# Mutating a nanobody against a Pcc1-like subunit

The target is the KEOPS complex Pcc1-like subunit from Haloferacaceae.

Target sequence: MYLSHPVRRMRDDPLDDEVAELRVEPADDDARAALETRVESLGGSLERELRFGGVVVSLAESAVTDLCELDGIERIETVDTLGY

Starting nanobody sequence: QVQLQESGGGLVQAGGSLRLSCATSTHIDDLQLVAWFRQAPGKEREFVAVLILRSGKTDYANSVKNRFTISRDNAKNTVYLQMNSLKPEDTAVYYCAASERGSSFLFLRESANWGQGTQVTVSS

Here is the predicted structure of the unmutated complex.
Amino acid sequence: MYLSHPVRRMRDDPLDDEVAELRVEPADDDARAALETRVESLGGSLERELRFGGVVVSLAESAVTDLCELDGIERIETVDTLGY
Amino acid sequence: QVQLQESGGGLVQAGGSLRLSCATSTHIDDLQLVAWFRQAPGKEREFVAVLILRSGKTDYANSVKNRFTISRDNAKNTVYLQMNSLKPEDTAVYYCAASERGSSFLFLRESANWGQGTQVTVSS
């Protein structure tokens, strides 16, 4: 599983009361289903689908560790806020 | 179109157990997942548990971990939720939901097939 540097920080050292917006790439449809239900169980939101099966999610930074424990996820990274 | 029917709800004292059933109208092997949700009065429907049928993997809301167990019986086309160590805050209508294999579902709550619900009431 690839984790971008900001995601590794959130996993290991989350900030209280902060929300992460993440791009997550499941390997297959079963992993996608597990991702969707895990995000719901963590009190997060499914924001939008990306091309090629990726999903944008939002959840508390304190929940990122639990998200990273999922099997079948290839990539988790922060959404680029620069807009380009 | 899969049809779902929950059963097994009832009144139980705190610390007690119940087993809920979700019977499906299709072969369970045609489903991608079955999940349990619950809705307490005045609250939104919240996730409880999921079974990914191909892998057998399960997941649970933190509030029910180690107390609830999701399982299946393929011969009966039924998924179960075993609820142990019940608390008054577990009081809700429990719904099962299923996603069919090969479906392009973006969001489970919006695209799943839902049952009618079964009432669970836990008294203190």
């Amino acid at each position: 599983m690839y984790l971008s540097h900001p995601v590794r920080r959130m996993r290991d050292d989350p900030l209280d009361d902060e929300v992460a917006e993440l791009r997550v790439e499941p390997a297959d449809d079963d992993a996608r289903a597990a991702l969707e239900t895990r995000v719901e169980s963590l009190g997060g939101s499914l924001e939008r689908e990306l091309r090629f099966g990726g999903v944008v999610v939002s959840l508390a930074e304190s929940a990122v560790t639990d998200l990273c424990e999922l099997d079948g996820i290839e990539r988790i990274e922060t959404v680029d806020t620069l807009g380009y | 179109q899969v049809q779902l029917q929950e059963s097994g709800g009832g009144l139980v004292q705190a610390g007690g157990s119940l087993r809920l059933s979700c019977a499906t109208s299709t072969h369970i092997d045609d489903l991608q997942l079955v999940a349990w949700f619950r809705q307490a009065p005045g609250k939104e429907r919240e996730f409880v548990a999921v079974l990914i049928l191909r892998s057998g993997k399960t997941d649970y809301a933190n509030s029910v971990k180690n107390r609830f167990t999701i399982s299946r019986d393929n011969a009966k086309n039924t998924v179960y939720l075993q609820m142990n160590s019940l608390k008054p805050e577990d009081t809700a209508v429990y719904y099962c939901a299923a996603s069919e294999r090969g479906s392009s579902f973006l969001f489970l709550r919006e695209s799943a097939n839902w049952g009618q619900g079964t009432q669970v009431t836990v008294s203190s």

All structures and binding effects described here are computed, not measured.

## Step 1: L33F + F105Y + L106F

The binder's Leu33, in CDR1, grazes target Ala33. In CDR3, Phe105 brushes target Arg32 and Glu36, and Leu106 rests on target Glu49. Does L33F + F105Y + L106F help, hurt or make no difference?

It helps predicted binding, and this design becomes the current lead. The new side chains make only light contact: Phe33 with target Ala33, Tyr105 with target Asp29, Arg32 and Glu49, and Phe106 with target Arg32, Glu36 and Glu49. The unchanged binder Phe107, however, gains packing against target Glu47, Arg48 and Val55. CDR3 may be better seated, though this step cannot credit any one mutation.

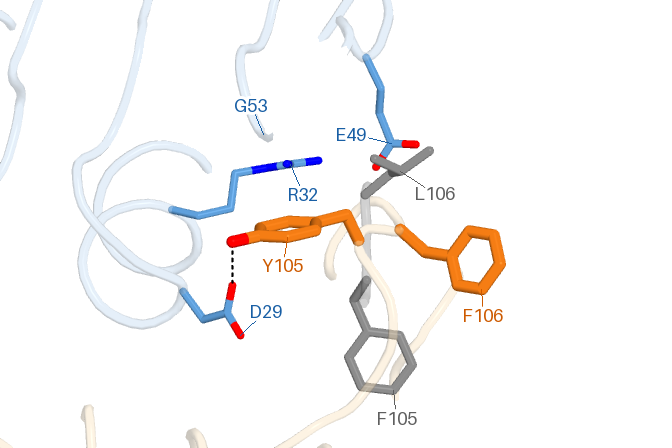
F105Y and L106F near target Asp29, Arg32 and Glu49, with the old binder laid onto the new pose, old side chains in gray, new ones in orange and target residues in blue. Here and below, any dashes link polar atoms that lie close in one sampled model; the text follows the consensus of the predictions, so the two can differ.

## Step 2: F107W

Binder Phe107 lies against the target's strand residues Leu46, Glu47, Arg48, Glu49 and Val55. Could F107W boost affinity?

No, predicted binding falls steeply, and the variant has no reliable placement on the target. As the loop sits here, the larger indole probably fits less well than a phenyl ring.

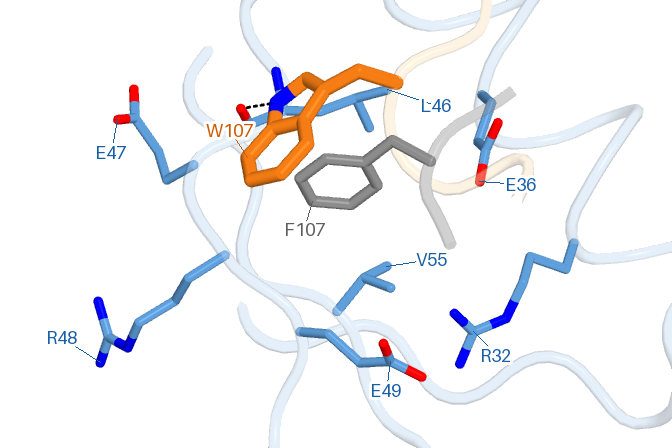
F107W with target Leu46, Glu47, Arg48, Glu49 and Val55.

## Step 3: V50D

The binder's Val50, in CDR2, presses against Thr37 on the target's helix. Does V50D sacrifice binding strength?

Yes, much of the predicted strength is lost, and no dependable pose emerges. In these surroundings, a carboxylate may shed water without gaining enough in return.

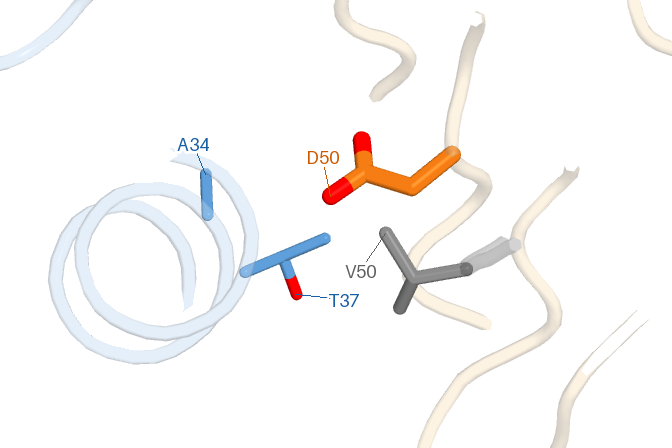
V50D beside target Ala34 and Thr37.

## Step 4: Y105F

Binder Tyr105 only skims target Asp29, Arg32 and Glu49. Is Y105F helpful, harmful or neutral?

It is about neutral in the prediction, so the current lead keeps Tyr105. The pose shifts, and Phe105 meets target Glu36, Thr37 and Glu40, with a backbone hydrogen bond to Glu36. Binder Phe33 and Ile52 gain packing on the helix, but other contacts go, including the hydrogen bond from binder Gln32 to target Asp29. Gains and losses appear to cancel.

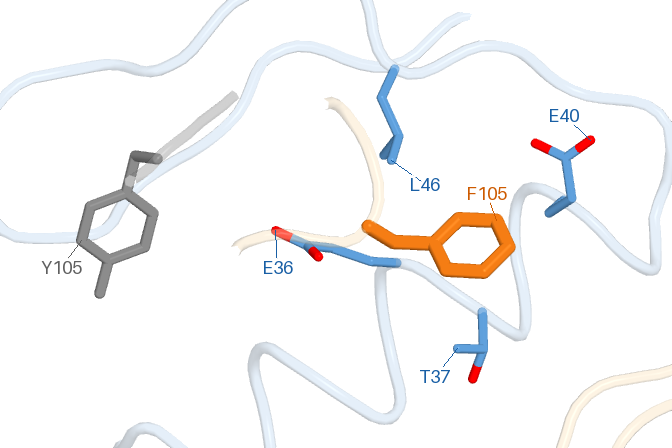
Y105F near target Glu36, Thr37 and Glu40, with the old binder laid onto the new pose.

## Step 5: F33W + V50P + R54Y

Binder Phe33 grazes target Ala33, Val50 contacts target Thr37, and Arg54 forms a salt bridge with target Asp30. Could F33W + V50P + R54Y tighten binding?

No, binding is expected to be far weaker, and the pose is uncertain. Tyrosine cannot keep the salt bridge, proline may distort the backbone, and tryptophan may crowd the helix, but their effects cannot be separated.

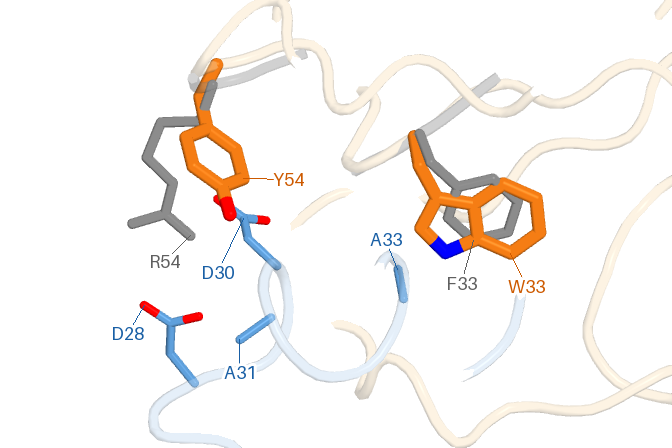
R54Y and F33W near target Asp28, Asp30 and Ala33, with the variant laid onto the earlier pose.

## Step 6: I52L + Y105F + S111G

Binder Ile52 sits against target Asp30 and Ala33. In CDR3, Tyr105 touches the target lightly and Ser111 has no lasting contact. Does I52L + Y105F + S111G cost binding strength?

Yes, the computed cost is large, with no trustworthy pose. Leucine's different branching could spoil the fit, and glycine could loosen CDR3, though this step isolates neither.

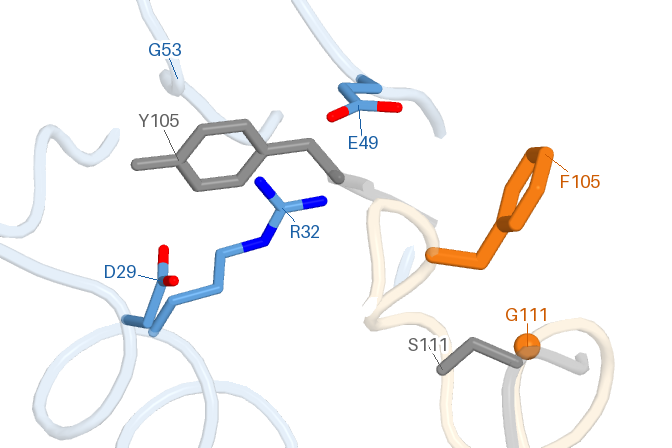
Y105F and S111G with target Asp29, Arg32 and Glu49.

## Step 7: I52W + F107Y

Binder Ile52 contacts target Asp30 and Ala33, while binder Phe107 covers the target's strands. How does I52W + F107Y rate: helpful, harmful or neutral?

It is very harmful to predicted binding, and the complex cannot be modelled with confidence. Added bulk at position 52, a poorly accommodated hydroxyl at 107, or both may be responsible.

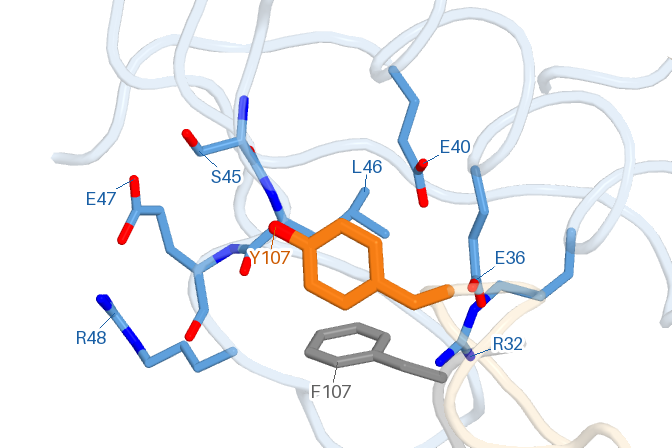
F107Y near target Glu36, Leu46, Glu47 and Arg48, with the variant laid onto the earlier pose.

## Step 8: F107V

The ring of binder Phe107 spans target Leu46 through Glu49 and reaches Val55. Could F107V raise affinity?

No, predicted affinity drops sharply, and no convincing pose remains. Valine is hydrophobic too, but probably too short to cover the same surface.

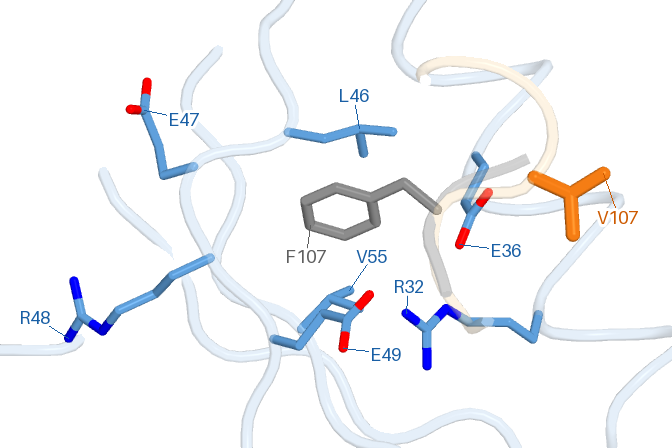
F107V with target Leu46, Arg48, Glu49 and Val55.

## Step 9: I52L + Y105F

Binder Ile52 leans on target Asp30 and Ala33, and binder Tyr105 brushes target Asp29, Arg32 and Glu49. Does I52L + Y105F give up binding strength?

Yes, modelled binding weakens and the pose is unreliable. Since Y105F alone is neutral, I52L is the likely cause, at least in this pairing. The loss is smaller than in step 6, suggesting that S111G does additional harm there.

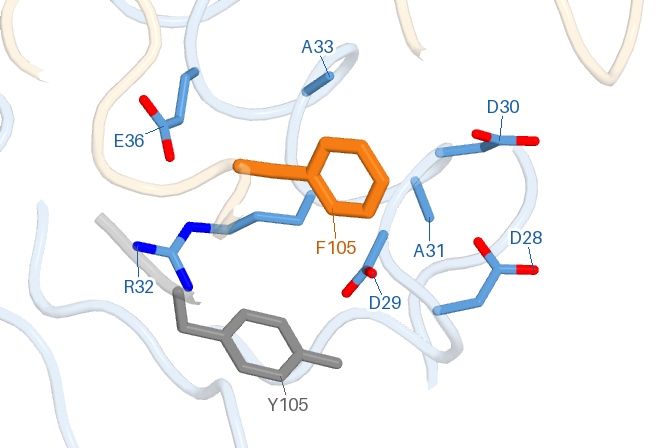
Y105F near target Asp29, Arg32 and Glu36, with the variant laid onto the earlier pose.

## Step 10: D59E

The binder's Asp59, in CDR2, forms a salt bridge with target Arg38. Does D59E help, hurt or leave binding level?

It hurts predicted binding and leaves the placement in doubt. The charge is unchanged, so the extra methylene probably puts the carboxylate at a less suitable distance or makes it harder to hold still.

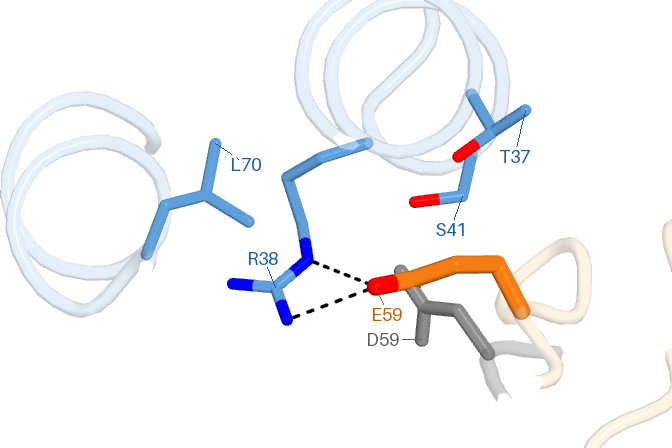
D59E with target Thr37, Arg38 and Ser41.

## Step 11: Q32I

The binder's Gln32, in CDR1, rests on target Asp29 and hydrogen-bonds to its backbone. Could Q32I strengthen binding?

Yes, predicted binding improves, and Q32I joins the current lead. Ile32 loses the hydrogen bond but still lies against Asp29. Binder Phe33 now packs against target Ala33, and binder Ile52 reaches target Ala34. Closer nonpolar packing along the helix seems to outweigh the lost bond.

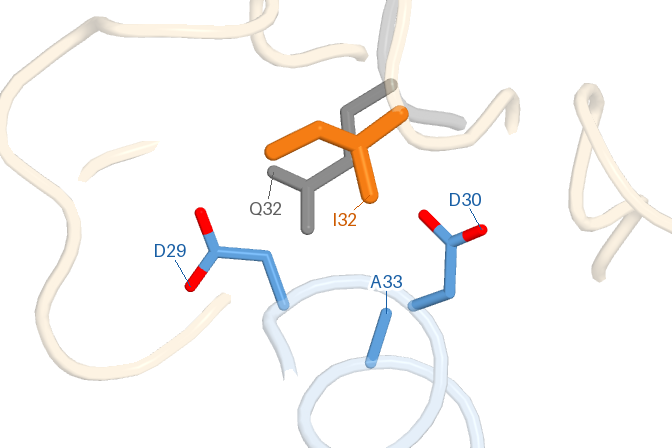
Q32I with target Asp29, Asp30 and Ala33.

## Step 12: F107W

In the current lead, binder Phe107 contacts target Leu46, Arg48, Glu49 and Val55. Does F107W sacrifice strength with Ile32 present?

Yes, computed binding is weaker. Trp107 keeps those partners and adds target Glu36, and binder Arg54 gains packing on target Asp30. However, binder Tyr105 loses its packing on target Arg32, so the larger ring may unsettle the surrounding loop.

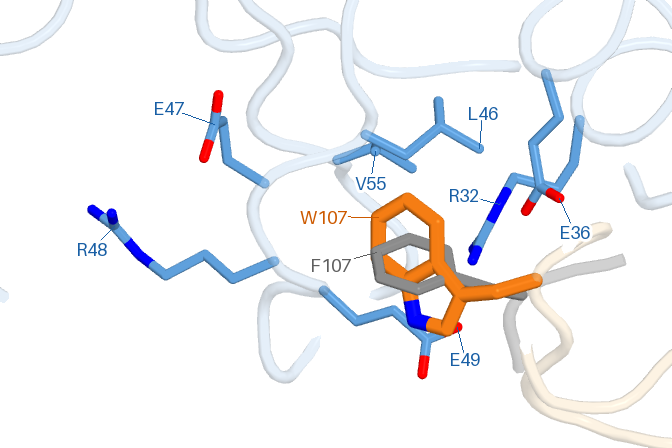
F107W with target Arg32, Glu36, Leu46, Arg48 and Val55.

## Step 13: F33L

Binder Phe33 sits against target Ala33. Is F33L, a return to the starting residue, helpful, harmful or neutral?

It is predicted to be very harmful. Leu33 only grazes target Ala33 and Thr37. Binder Phe106 loses a backbone hydrogen bond to target Arg32, and Phe107 leaves target Leu46 and Arg48. New CDR3 contacts with target Val55 and Glu36 do not compensate, suggesting that Phe33 helps support this arrangement of the loop.

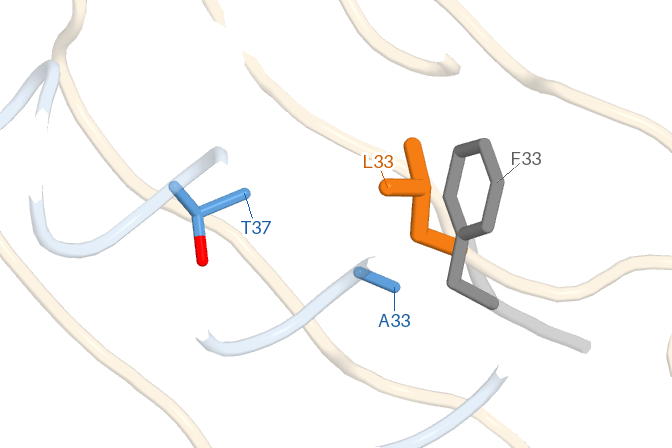
F33L beside target Ala33 and Thr37.

## Step 14: V50D

Binder Val50 still rests on target Thr37. Could V50D boost affinity now that the current lead carries Ile32?

No, predicted binding again falls heavily, with no reliable pose. With binder Phe33 still present, the aspartate may be unable to settle against a polar partner.

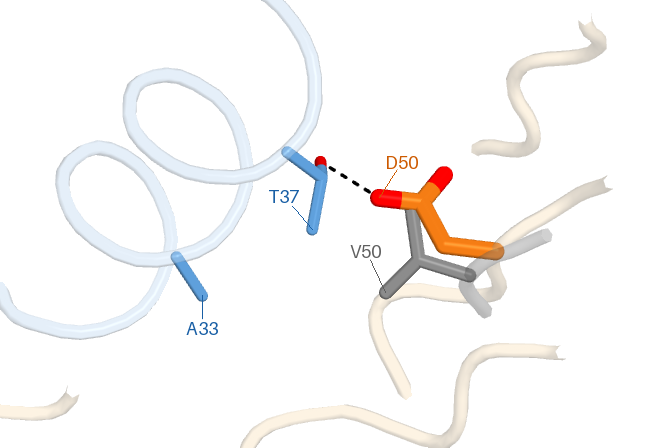
V50D beside target Ala33 and Thr37.

## Step 15: F33L + V50D

Binder Phe33 and Val50 contact target Ala33 and Thr37, one helical turn apart. Does F33L + V50D sacrifice binding strength?

No, predicted strength improves, and both mutations enter the current lead. The pose shifts: Asp50 hydrogen-bonds to target Thr37, and Leu33 nestles against target Ala33, Ala34 and Thr37. In the binder's framework, Phe37 packs against target Glu40 and Arg45 forms a salt bridge with it. Binder Phe106 gains target Leu46 but loses its bond to Arg32, and binder Ile52 leaves the two alanines.

Each mutation alone is strongly unfavorable, so the gain belongs to the pair. Plausibly, the smaller leucine lets the aspartate reach Thr37, and that bond steadies the new pose.

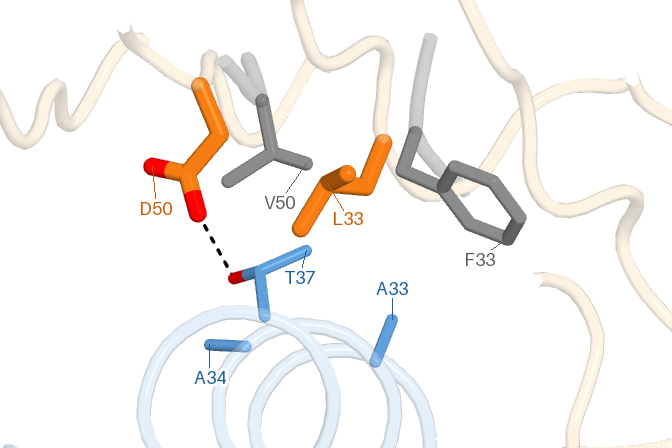
F33L + V50D with target Ala33, Ala34 and Thr37.

## Step 16: F107W

Binder Phe107 now lies on target Ala33, Glu36 and Thr37, with a backbone hydrogen bond to Glu36. Does F107W help, hurt or change nothing here?

It helps predicted binding and is carried forward. Trp107 keeps the bond to Glu36, packs against Ala33 and Thr37, and adds a hydrogen bond to the backbone of target Ala33. Binder Ser103 gains a backbone hydrogen bond to target Arg32, and Tyr105 reaches target Pro26, although Phe106 leaves target Glu49.

In steps 2 and 12, the residue being replaced faces the target's strands. Here it faces the helix, where the indole NH finds an acceptor, which probably explains the reversal.

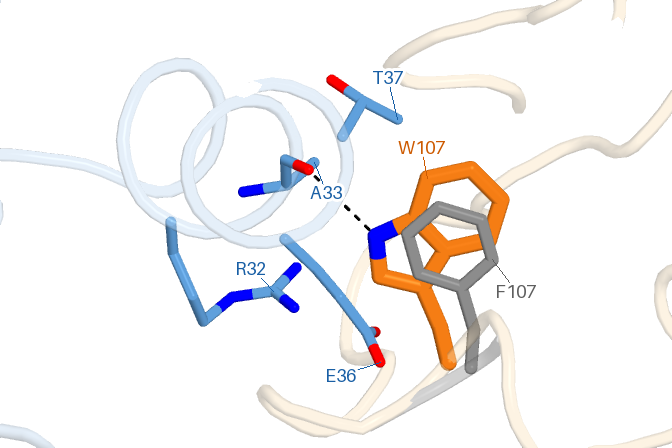
F107W with target Arg32, Ala33, Glu36 and Thr37.

## Step 17: R109D

The binder's Arg109, in CDR3, hydrogen-bonds to the backbone of target Leu46. Could R109D improve affinity?

No, computed binding is far weaker. Asp109 makes no lasting contact, binder Trp107 loses its bond to target Ala33, and binder Phe37 and Tyr105 lose some packing. Aspartate is short, cannot donate arginine's hydrogen bond, and may be repelled by this acidic surface.

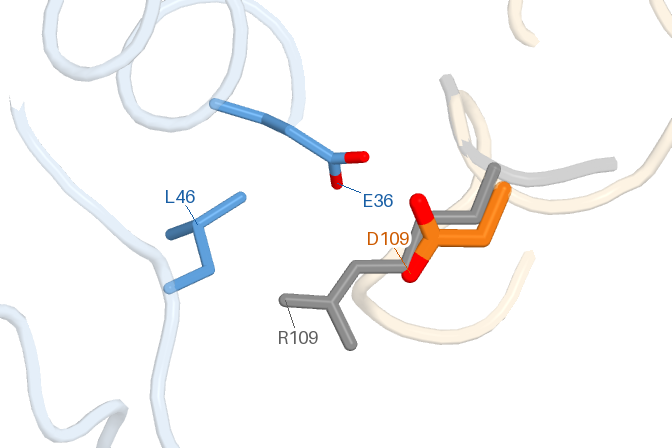
R109D with target Glu36 and Leu46.

## Step 18: F106Y

Binder Phe106 covers target Leu46, Glu47, Arg48 and Val55. Does F106Y cost binding strength?

Yes, the predicted loss is large, and no credible pose is found. The ring may fit too snugly to take a hydroxyl, or the hydroxyl may be buried without a partner.

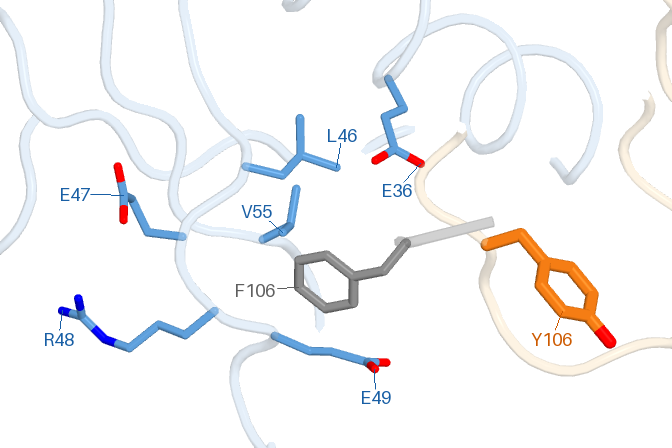
F106Y near target Leu46, Glu47, Arg48 and Val55, with the variant laid onto the earlier pose.

## What this target wants from a binder

The best design comes from step 16. It carries Q32I + V50D + F105Y + L106F + F107W and is predicted to bind far better than the starting nanobody.

Final sequence: QVQLQESGGGLVQAGGSLRLSCATSTHIDDLILVAWFRQAPGKEREFVADLILRSGKTDYANSVKNRFTISRDNAKNTVYLQMNSLKPEDTAVYYCAASERGSSYFWLRESANWGQGTQVTVSS

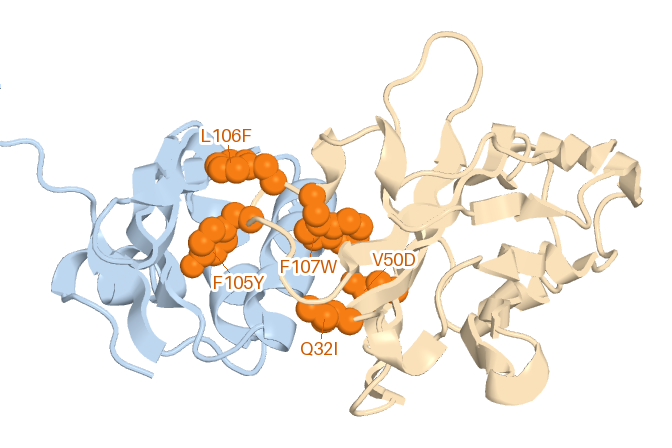
The final complex, with the target in pale blue, the binder in pale orange and side chains that differ from the start as orange spheres.

The predictions favor an aromatic CDR3 that spans the target's helix and strands. Binder Tyr105 lies among target Pro26, Arg32, Leu35, Glu49, Gly54 and Val55. Binder Phe106 presents a plain phenyl ring to the strands, while Trp107 and Leu108 pack against the helix and make backbone hydrogen bonds to target Glu36.

Along the helix, they favor aliphatic side chains at binder positions 32, 33 and 52, with Leu33 accompanied by Asp50 to bond target Thr37. The framework's Phe37 and Phe47 add packing. Salt bridges surround this core, joining binder Arg45 to target Glu40, Arg54 to Asp28 and Asp30, Lys57 to Asp71, and Asp59 to Arg38. Binder Arg109 supplies a long hydrogen-bond donor for the backbone of target Leu46.

The predictions disfavor a hydroxyl on binder Phe106, aspartate at 109, a longer acid at 59 and probably leucine at 52. They also disfavor making F33L or V50D alone in a design with Phe33 and Val50. At position 107, the favored ring depends on the pose: phenylalanine when it faces the strands, and tryptophan when it faces the helix.